# Minibinder design against a Halanaerobium ATPase domain protein

The target is an ATP-binding region ATPase domain-containing protein from Halanaerobium.

Target sequence: MQKPELEKEFTIGCQAAEITPLLKKVLQEIESSSLKAEEIKFNLELAAREMLANAIEHGCALAAENGSRVEMKIRIELKITEKELSFKVSDPGPGFAWQKYNLETMPRFEEKGRGLKMIYQVADQIKFNSCGNQITVIFKVN

Starting minibinder sequence: MLTEDEILNELIEGYFEAKERGDEAMAAFFKKVFKEAEKADNPKEMREIANKYLKEKGLKLIQ

In silico complex, binder last:
């Protein structure tokens, strides 16, 4: 397996105000890498904002509602190679039953006008862990 | 009052609505406005930047 050119981890609290500062750091890492696609940066930001908003609005809220004693943090992993970018968001919540959705056919704008459909449309790949509290998007360079 | 993320989300919604109907010019417009608004330091400035472009295009302004 080819070693990533860059591999960074970030952690933010469950506050929407932390989204934009985080993404500025992520975009700076992309800018300093060998990955030269401007469309990847725009599409990543679209997906990441939705992923982080979902992590805060649903993941953190549900974890707090259940009386979780674990630290309420969102973990982000950024991996960049010459050929792809991977962006993973892990939230402290219980996840959701993502297996029940058909992202190809579902309406794009559900609740708040954004959702999984938007992420599906801008990313080259979208992956979930089994319980659905970790989402990874992948963008490929040709 | 909307946050920076909420303002940017409205621009993103405009972008996808334009793409869905095949209006590439309007999609490019929203992408440009998004990139310019993103440069703002606070929600008030961001809204002002976005609304300058939206007003010029005759579109609904962001609160």
């Amino acid at each position: 397996m080819q070693k990533p050119e860059l591999e960074k981890e970030f952690t933010i609290g469950c506050q929407a105000a932390e989204i934009t500062p985080l993404l500025k750091k992520v975009l700076q890492e992309i800018e300093s890498s060998s990955l030269k696609a401007e469309e990847i940066k725009f599409n990543l930001e679209l997906a990441a904002r939705e992923m982080l908003a979902n992590a805060i609005e649903h993941g953190c809220a549900l974890a707090a509602e259940n009386g979780s004693r674990v630290e309420m943090k969102i973990r982000i992993e950024l991996k960049i190679t010459e050929k792809e970018l991977s962006f993973k968001v892990s939230d402290p919540g219980p996840g959701f039953a993502w297996q029940k959705y058909n992202l190809e056919t579902m309406p794009r704008f559900e609740e708040k006008g954004r959702g999984l459909k938007m992420i599906y449309q801008v990313a080259d790949q979208i992956k979930f862990n089994s319980c659905g509290n970790q989402i990874t998007v992948i963008f490929k360079v040709n | 009052m909307l946050t920076e993320d909420e303002i940017l989300n409205e621009l993103i919604e405009g972008y996808f609505e334009a793409k869905e109907r095949g209006d590439e010019a309007m999609a490019a417009f929203f992408k440009k406005v998004f990139k310019e608004a993103e440069k703002a330091d606070n929600p008030k400035e961001m809204r002002e930047i976005a609304n300058k472009y939206l007003k010029e295009k005759g579109l609904k302004l962001i609160q």

Every complex described here is a computed model, and every binding outcome is a prediction drawn from those models rather than a measurement.

## Helix 1 near target Gly113

Mutant 1 makes the change E13Q in the starting design and is predicted to be harmless, with binding about the same. Binder Glu13, on helix 1, rests against target Gly113, whereas the glutamine only grazes target Arg114. The two side chains are similar in size, so the result suggests that a negative charge here contributes little. The starting design remains the current lead.

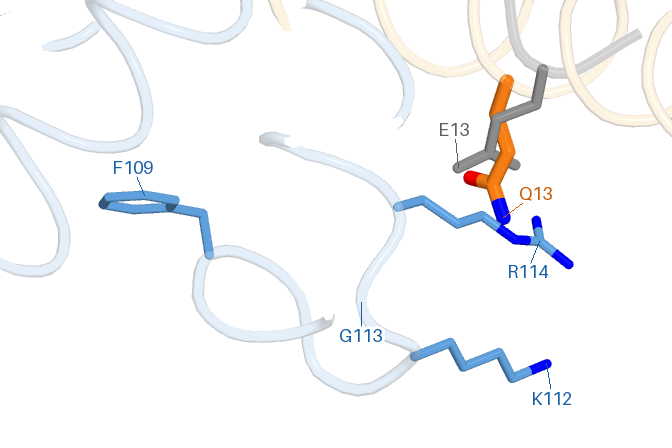
The E13Q change near target Phe109, Lys112, Gly113 and Arg114, with the old side chain in gray, the new one in orange and target residues in blue. These views use one predicted model apiece and draw its polar contacts as dashes; the text follows the consensus of the predictions, so the two can differ.

## The two helices along target Phe42, Leu46 and Arg49

Mutant 2 combines L8R, K31R and K35L, and predicted affinity rises sharply. On helix 1, binder Leu8 hardly reaches target Arg49, while Arg8 lies against it despite their shared positive charge. On helix 2, binder Arg31 keeps the contact that Lys31 has with target Phe42 but gives up the salt bridge to target Glu39. Binder Lys35 only brushes Phe42, whereas Leu35 packs against both that ring and target Glu38.

The binder also shifts on the target. Its Phe34 gains contact with target Leu46 and its Glu38 with target Glu45, while its Tyr15 leaves Leu46 and its Asp5 loses a hydrogen bond to target Thr20 and a salt bridge to Arg49. Better nonpolar coverage of Phe42 may outweigh the lost polar contacts, but no single change can be credited. All three are carried forward in the current lead.

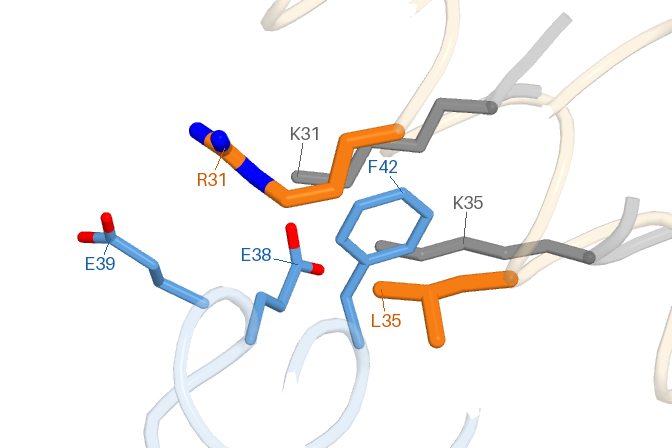
The K31R and K35L changes beside target Glu38, Glu39 and Phe42.

With F16Y, L35V and E38K, mutant 3 is predicted to be very harmful. In the current lead, binder Phe16 sits among target Leu46, Arg108, Met118, Gln121 and Val122. Binder Leu35 covers target Glu38 and Phe42, and the binder's own Glu38 forms a salt bridge with target Arg49.

The mutant has no reliable modelled position, so its contacts cannot be read. A hydroxyl in a largely nonpolar site, a shorter side chain at 35 and a positive charge near Arg49 are all possible causes. None of the changes is kept.

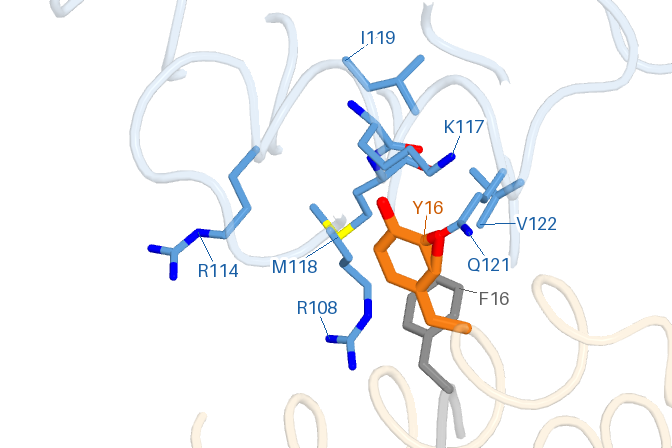
The F16Y change among target residues including Arg108, Met118, Gln121 and Val122.

Mutant 4 pairs R8F with F16M, and computed binding goes down steeply. Binder Phe8 lies on target Arg49, as the arginine does. Binder Met16 still reaches target Arg108, Met118, Gln121 and Val122 but misses Leu46.

Elsewhere, binder Tyr15 gains packing on target Leu46 and binder Glu20 on target Arg108. Helix 2 loosens, however, with its Phe34, Leu35 and Glu38 coming away from target Leu46, Glu38 and Glu45, respectively. A flexible methionine may fill the site less well than a flat ring, although R8F could share the blame. The current lead stands.

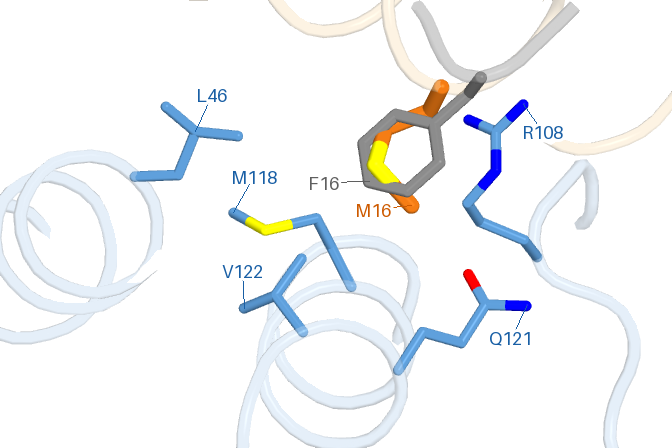
The F16M change with target Leu46, Arg108, Met118, Gln121 and Val122.

The single change in mutant 5, F34Y, is expected to enhance affinity. Binder Phe34 packs against target Phe42, Glu45 and Leu46, and tyrosine preserves all of this while adding a hydrogen bond to Glu45. Binder Arg8 also gains a hydrogen bond to target Thr20. Tyrosine seems to suit this boundary between nonpolar and acidic surface, offering a ring to one and a hydroxyl to the other. Tyr34 joins the current lead.

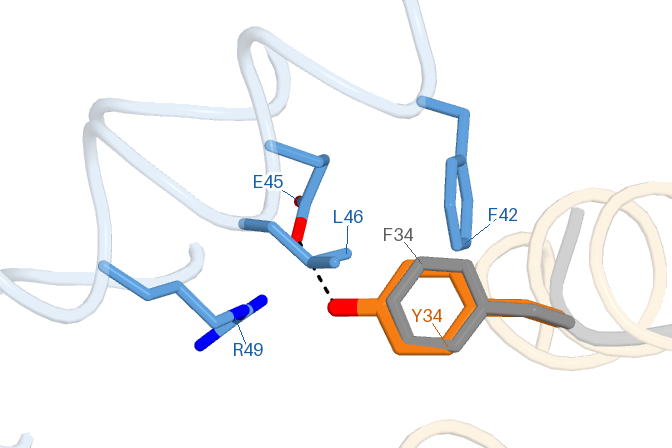
The F34Y change beside target Phe42, Glu45, Leu46 and Arg49.

Mutant 6 carries L35D, E38W and K39E, and its predicted affinity falls far below that of the current lead. Before the changes, binder Leu35 packs against target Glu38, Lys41 and Phe42, binder Glu38 touches target Glu45 and pairs with Arg49, and binder Lys39 just reaches target Lys24. Afterwards, no dependable arrangement of the complex emerges. Aspartate at 35 would replace a nonpolar contact with a charge next to a target glutamate, a plausible cost, but the bulky tryptophan and the charge reversal may also matter. The set is dropped.

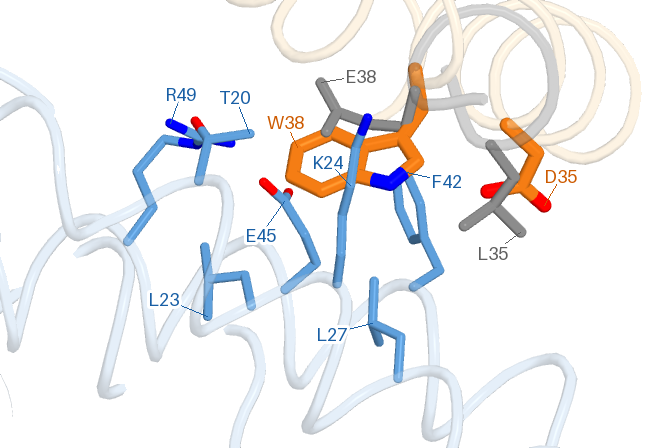
The E38W and L35D changes, with target residues including Lys24, Leu27, Phe42, Glu45 and Arg49.

In mutant 7, F16L and R31Q together are expected to reduce affinity greatly. Binder Phe16 spans target Leu46, Arg108, Met118 and Val122, but leucine retains only Arg108. Binder Gln31 stays on target Phe42 and loses the contact that Arg31 makes with target Glu39.

New polar links appear from binder Glu13, Tyr15 and Glu20 to target Arg108, Asn43 and Gln121, respectively. Meanwhile, binder Arg8 loses its bond to target Thr20, and binder Leu35 leaves target Glu38 and Lys41. The polar gains apparently cannot replace the lost packing, and neither change is retained.

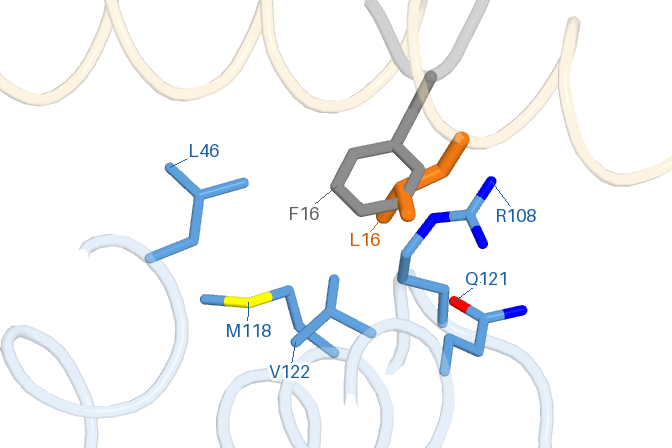
The F16L change with target Leu46, Arg108, Met118, Gln121 and Val122.

Mutant 8 is Y34S, and computed binding goes down by a wide margin. Binder Ser34 still touches target Phe42 but lacks the tyrosine's packing on Glu45 and Leu46 and its hydrogen bond to Glu45. Hydrogen bonds from binder Arg8 to target Thr20 and from the binder's Ala40 backbone to target Lys24 also disappear, while binder Glu13 gains a salt bridge to target Arg108 and binder Phe16 meets target Gln121. A hydroxyl seems to be of little use without the ring that carries it across the gap. Tyr34 stays.

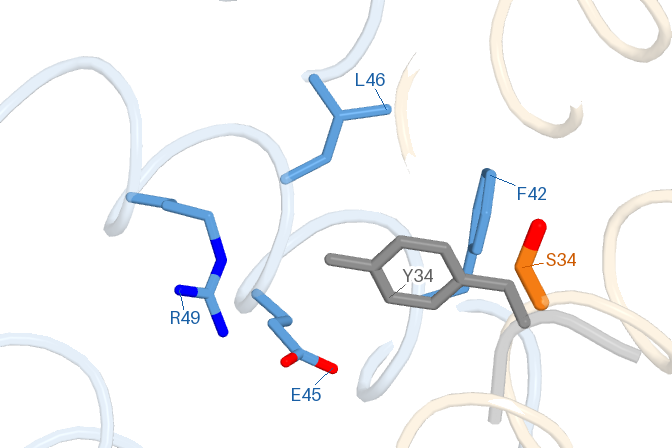
The Y34S change beside target Phe42, Glu45, Leu46 and Arg49.

Mutant 9 brings in F16D and R31W and is predicted to be strongly harmful. Binder Phe16 otherwise occupies the site around target Leu46, Met118 and Val122, and binder Arg31 lies along target Glu39 and Phe42. The mutant cannot be placed on the target with confidence. Burying a carboxylate among nonpolar side chains is generally costly, which makes Asp16 a likely cause, though the effect of Trp31 is not separated from it. The current lead is unchanged.

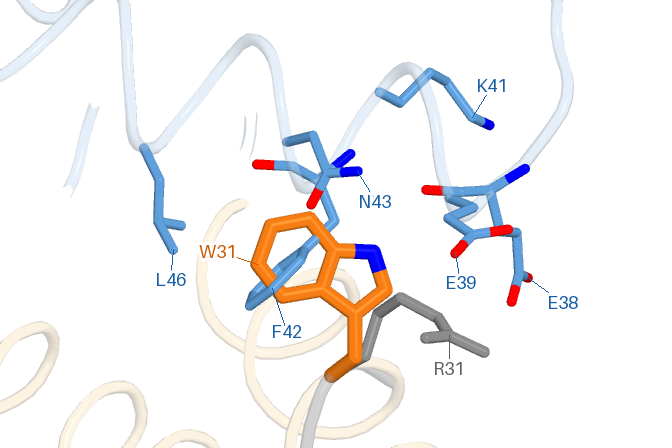
The R31W change, laid onto the earlier design's pose, near target Glu38, Glu39, Lys41, Phe42, Asn43 and Leu46.

For mutant 10, R8S, predicted affinity falls sharply. Binder Arg8 runs alongside target Arg49 and hydrogen-bonds to target Thr20, while the serine version yields no trustworthy complex. Arginines can stack their flat guanidinium groups despite like charge, and serine is probably too short to make either contact. Arg8 is kept.

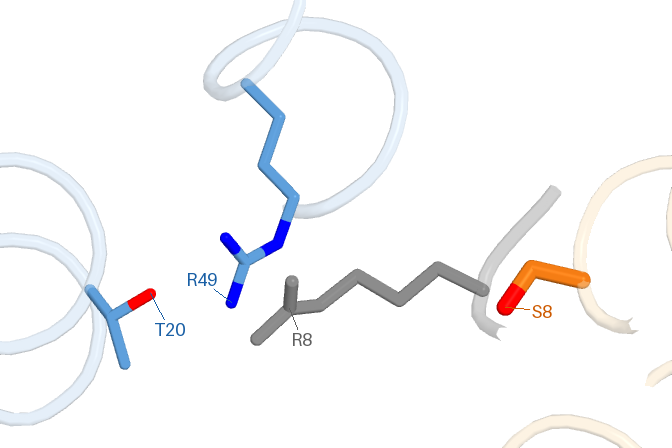
The R8S change next to target Thr20 and Arg49.

Mutant 11 alters helix 2 with R31M, Y34H and L35A, and is expected to reduce affinity substantially. Binder Met31 keeps the arginine's contacts with target Glu39 and Phe42. Binder His34 holds only Phe42, losing target Glu45 and Leu46, and Ala35 makes no consistent contact where leucine covers target Glu38, Lys41 and Phe42.

Binder Glu13 gains a salt bridge to target Arg108, but binder Glu38 no longer packs against target Glu45, and the hydrogen bonds to target Thr20 and Lys24 are lost. The contacts point more to the smaller side chains at 34 and 35 than to Met31, without isolating either. None is carried forward.

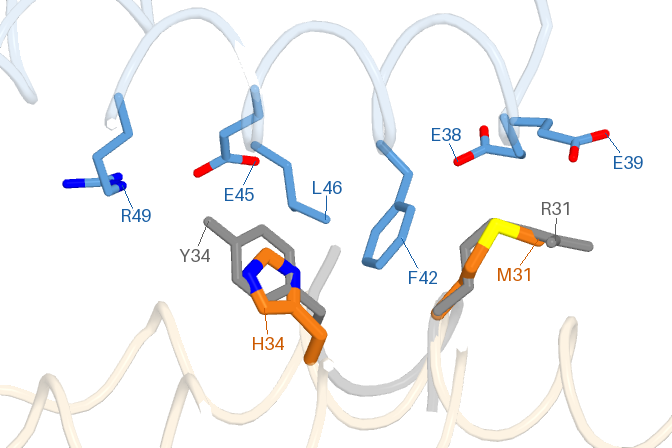
The Y34H and R31M changes with target Glu38, Glu39, Phe42, Glu45, Leu46 and Arg49.

## Individual side chains facing target Phe42 and Arg49

Y15A, in mutant 12, is predicted to be very harmful. Binder Tyr15 packs against target Phe42 from helix 1, and alanine still touches that ring. Binder Ile12 gains contact with Phe42 and binder Lys19 forms a salt bridge with target Glu39, but binder Phe16 loses target Met118. A methyl group presumably buries much less of Phe42 than a ring does, and the ring may also help seat its neighbour Phe16. The change is discarded.

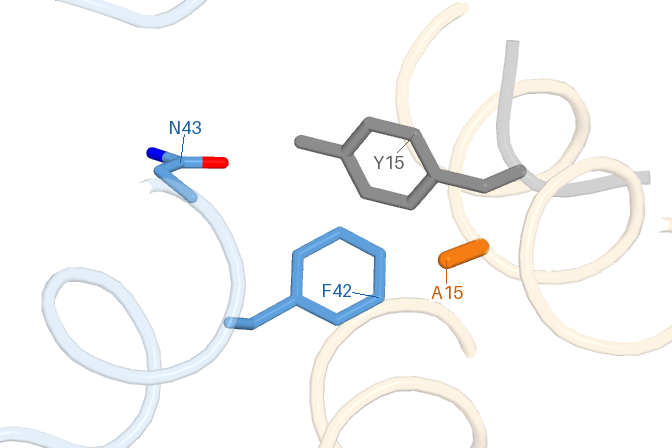
The Y15A change beside target Phe42 and Asn43.

Mutant 13 tries Y15H, and computed binding stays about level. Binder His15 rests on target Phe42 as the tyrosine does, although the hydrogen bond from binder Arg8 to target Thr20 is lost. Taken with the alanine result, this suggests that position 15 needs a flat ring more than it needs the tyrosine hydroxyl. The current lead keeps Tyr15.

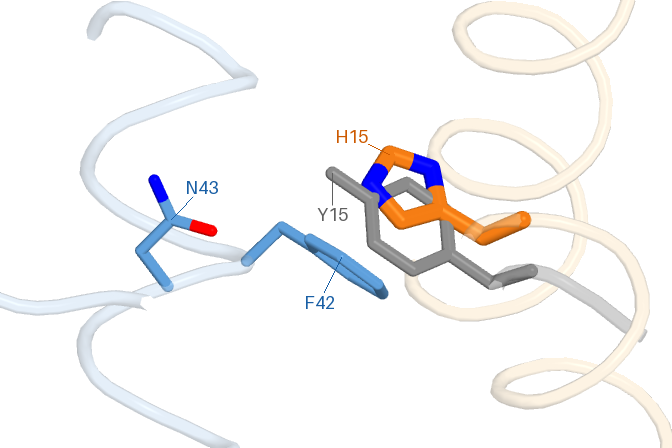
The Y15H change beside target Phe42 and Asn43.

With R8W, mutant 14 is expected to reduce affinity greatly. Binder Arg8 contacts target Thr20 and Arg49, but with tryptophan the binder finds no convincing placement. Since both a small polar residue and a large aromatic one fare badly, size alone seems not to be the issue. The site may favor arginine's combination of reach, flexibility and hydrogen-bond donors, and Arg8 remains.

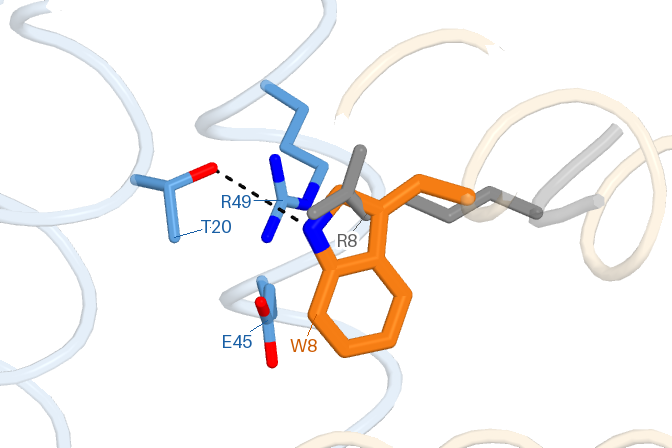
The R8W change near target Thr20, Glu45 and Arg49.

Mutant 15 makes the change Y34K, and predicted affinity falls steeply. Binder Tyr34 covers target Phe42, Glu45 and Leu46, whereas the lysine model is too uncertain to assign contacts. Lysine could in principle pair with Glu45, but it offers no broad face to the two nonpolar residues. As with serine, the missing ring is the likely problem, and the tyrosine is retained.

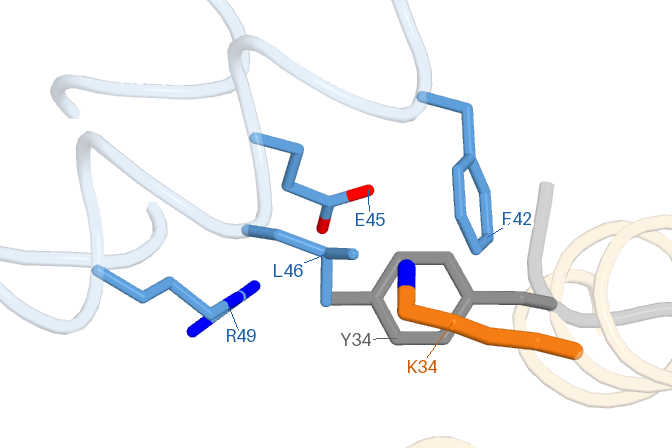
The Y34K change beside target Phe42, Glu45, Leu46 and Arg49.

## The helix ends near target Arg108 and Glu45

In mutant 16, E20W, computed binding goes down markedly. Binder Glu20 forms a salt bridge with target Arg108, and tryptophan replaces it with packing on the same residue. Binder Arg8 also loses its bond to target Thr20, and binder Leu35 loses target Glu38. An aromatic ring can interact well with arginine, but here the charge pair appears to be worth more, or the added bulk may disturb the fit. Glu20 stays.

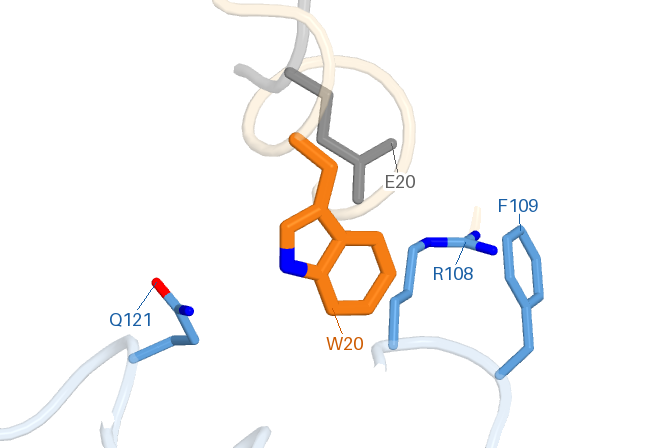
The E20W change near target Arg108, Phe109 and Gln121.

Mutant 17 combines A25E and E38L and is predicted to be helpful. Binder position 25 has no consistent target contact as either alanine or glutamate. Binder Glu38 forms a salt bridge with target Arg49 but also sits against the like-charged target Glu45. Leu38 keeps the packing on Glu45 with neither charge interaction, and the bond from binder Arg8 to target Thr20 is lost as well.

Relief of repulsion may outweigh these losses, though a contribution from Glu25 cannot be excluded. The Thr20 bond looks dispensable, so it is unlikely to be the whole value of Arg8. Both changes enter the current lead.

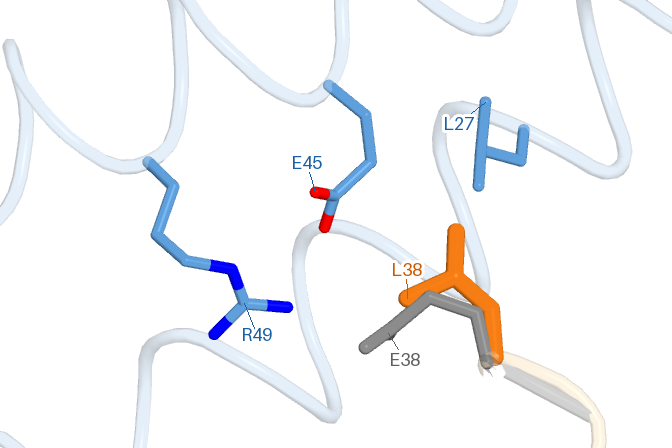
The E38L change with target Leu27, Glu45 and Arg49.

Mutant 18 carries F16Y and L38P, and predicted affinity falls a long way. In the current lead, binder Phe16 contacts target Leu46, Arg108, Met118 and Val122, and binder Leu38 rests on target Glu45. The mutant gives no reliable binding arrangement. Proline lacks a backbone amide hydrogen and may distort helix 2, while the tyrosine hydroxyl may fit poorly in the Phe16 site. F16Y is never tested alone, so its share remains uncertain. Neither change is adopted.

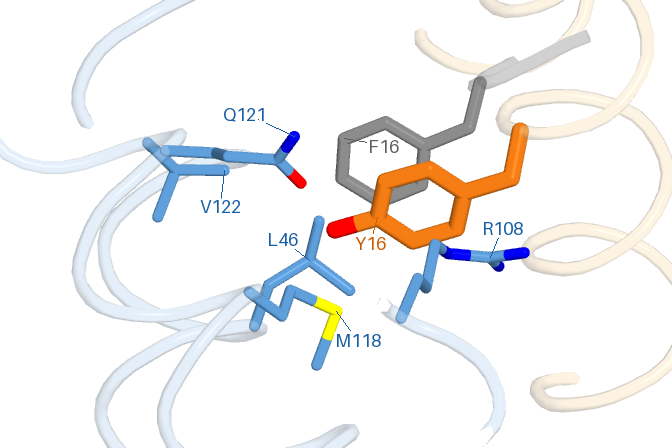
The F16Y change with target Leu46, Arg108, Met118, Gln121 and Val122.

## The whole interface

The best design overall is mutant 17, which carries L8R, A25E, K31R, F34Y, K35L and E38L. Its predicted binding is far better than that of the starting design, and its interface is modelled with confidence.

Final minibinder sequence: MLTEDEIRNELIEGYFEAKERGDEEMAAFFRKVYLEALKADNPKEMREIANKYLKEKGLKLIQ

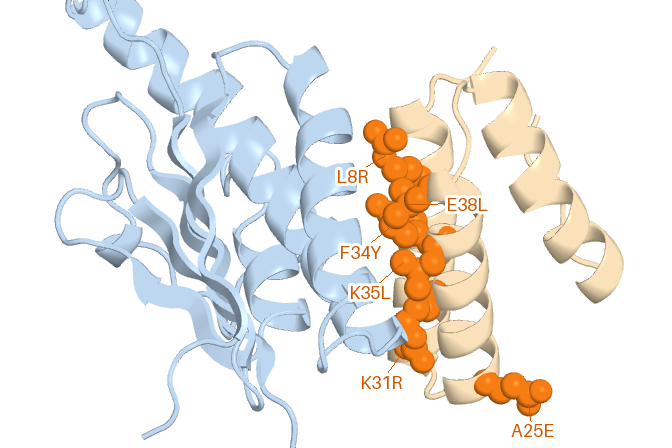
The whole final complex, with the target in pale blue, the binder in pale orange and the side chains that differ from the start as orange spheres.

The predictions favor a binder that surrounds target Phe42 and Leu46 with substantial side chains from both helices. The clearest preferences are a tyrosine at binder position 34, which covers both residues and hydrogen-bonds to target Glu45, and a ring at position 15, where tyrosine and histidine serve about equally. Binder Ile12 adds packing on Leu46, and binder Arg31 and Leu35 lie on Phe42. Binder Phe16 links Leu46 to target Arg108, Met118 and Val122. The support for positions 16, 31 and 35 comes only from combined changes, and that for Ile12 only from its contacts.

Around this core, the models favor arginine at binder position 8 against target Arg49, glutamate at 20 to pair with target Arg108, and probably an uncharged side chain such as leucine at 38 beside target Glu45. In the final model, binder Asp41 adds a salt bridge to target Lys24.

The predictions argue against removing the rings at 15 and 34, putting serine or tryptophan at 8, or trading the salt bridge at 20 for bulk. With less certainty, they also disfavor replacing Phe16, shortening or charging position 35, and placing proline in helix 2.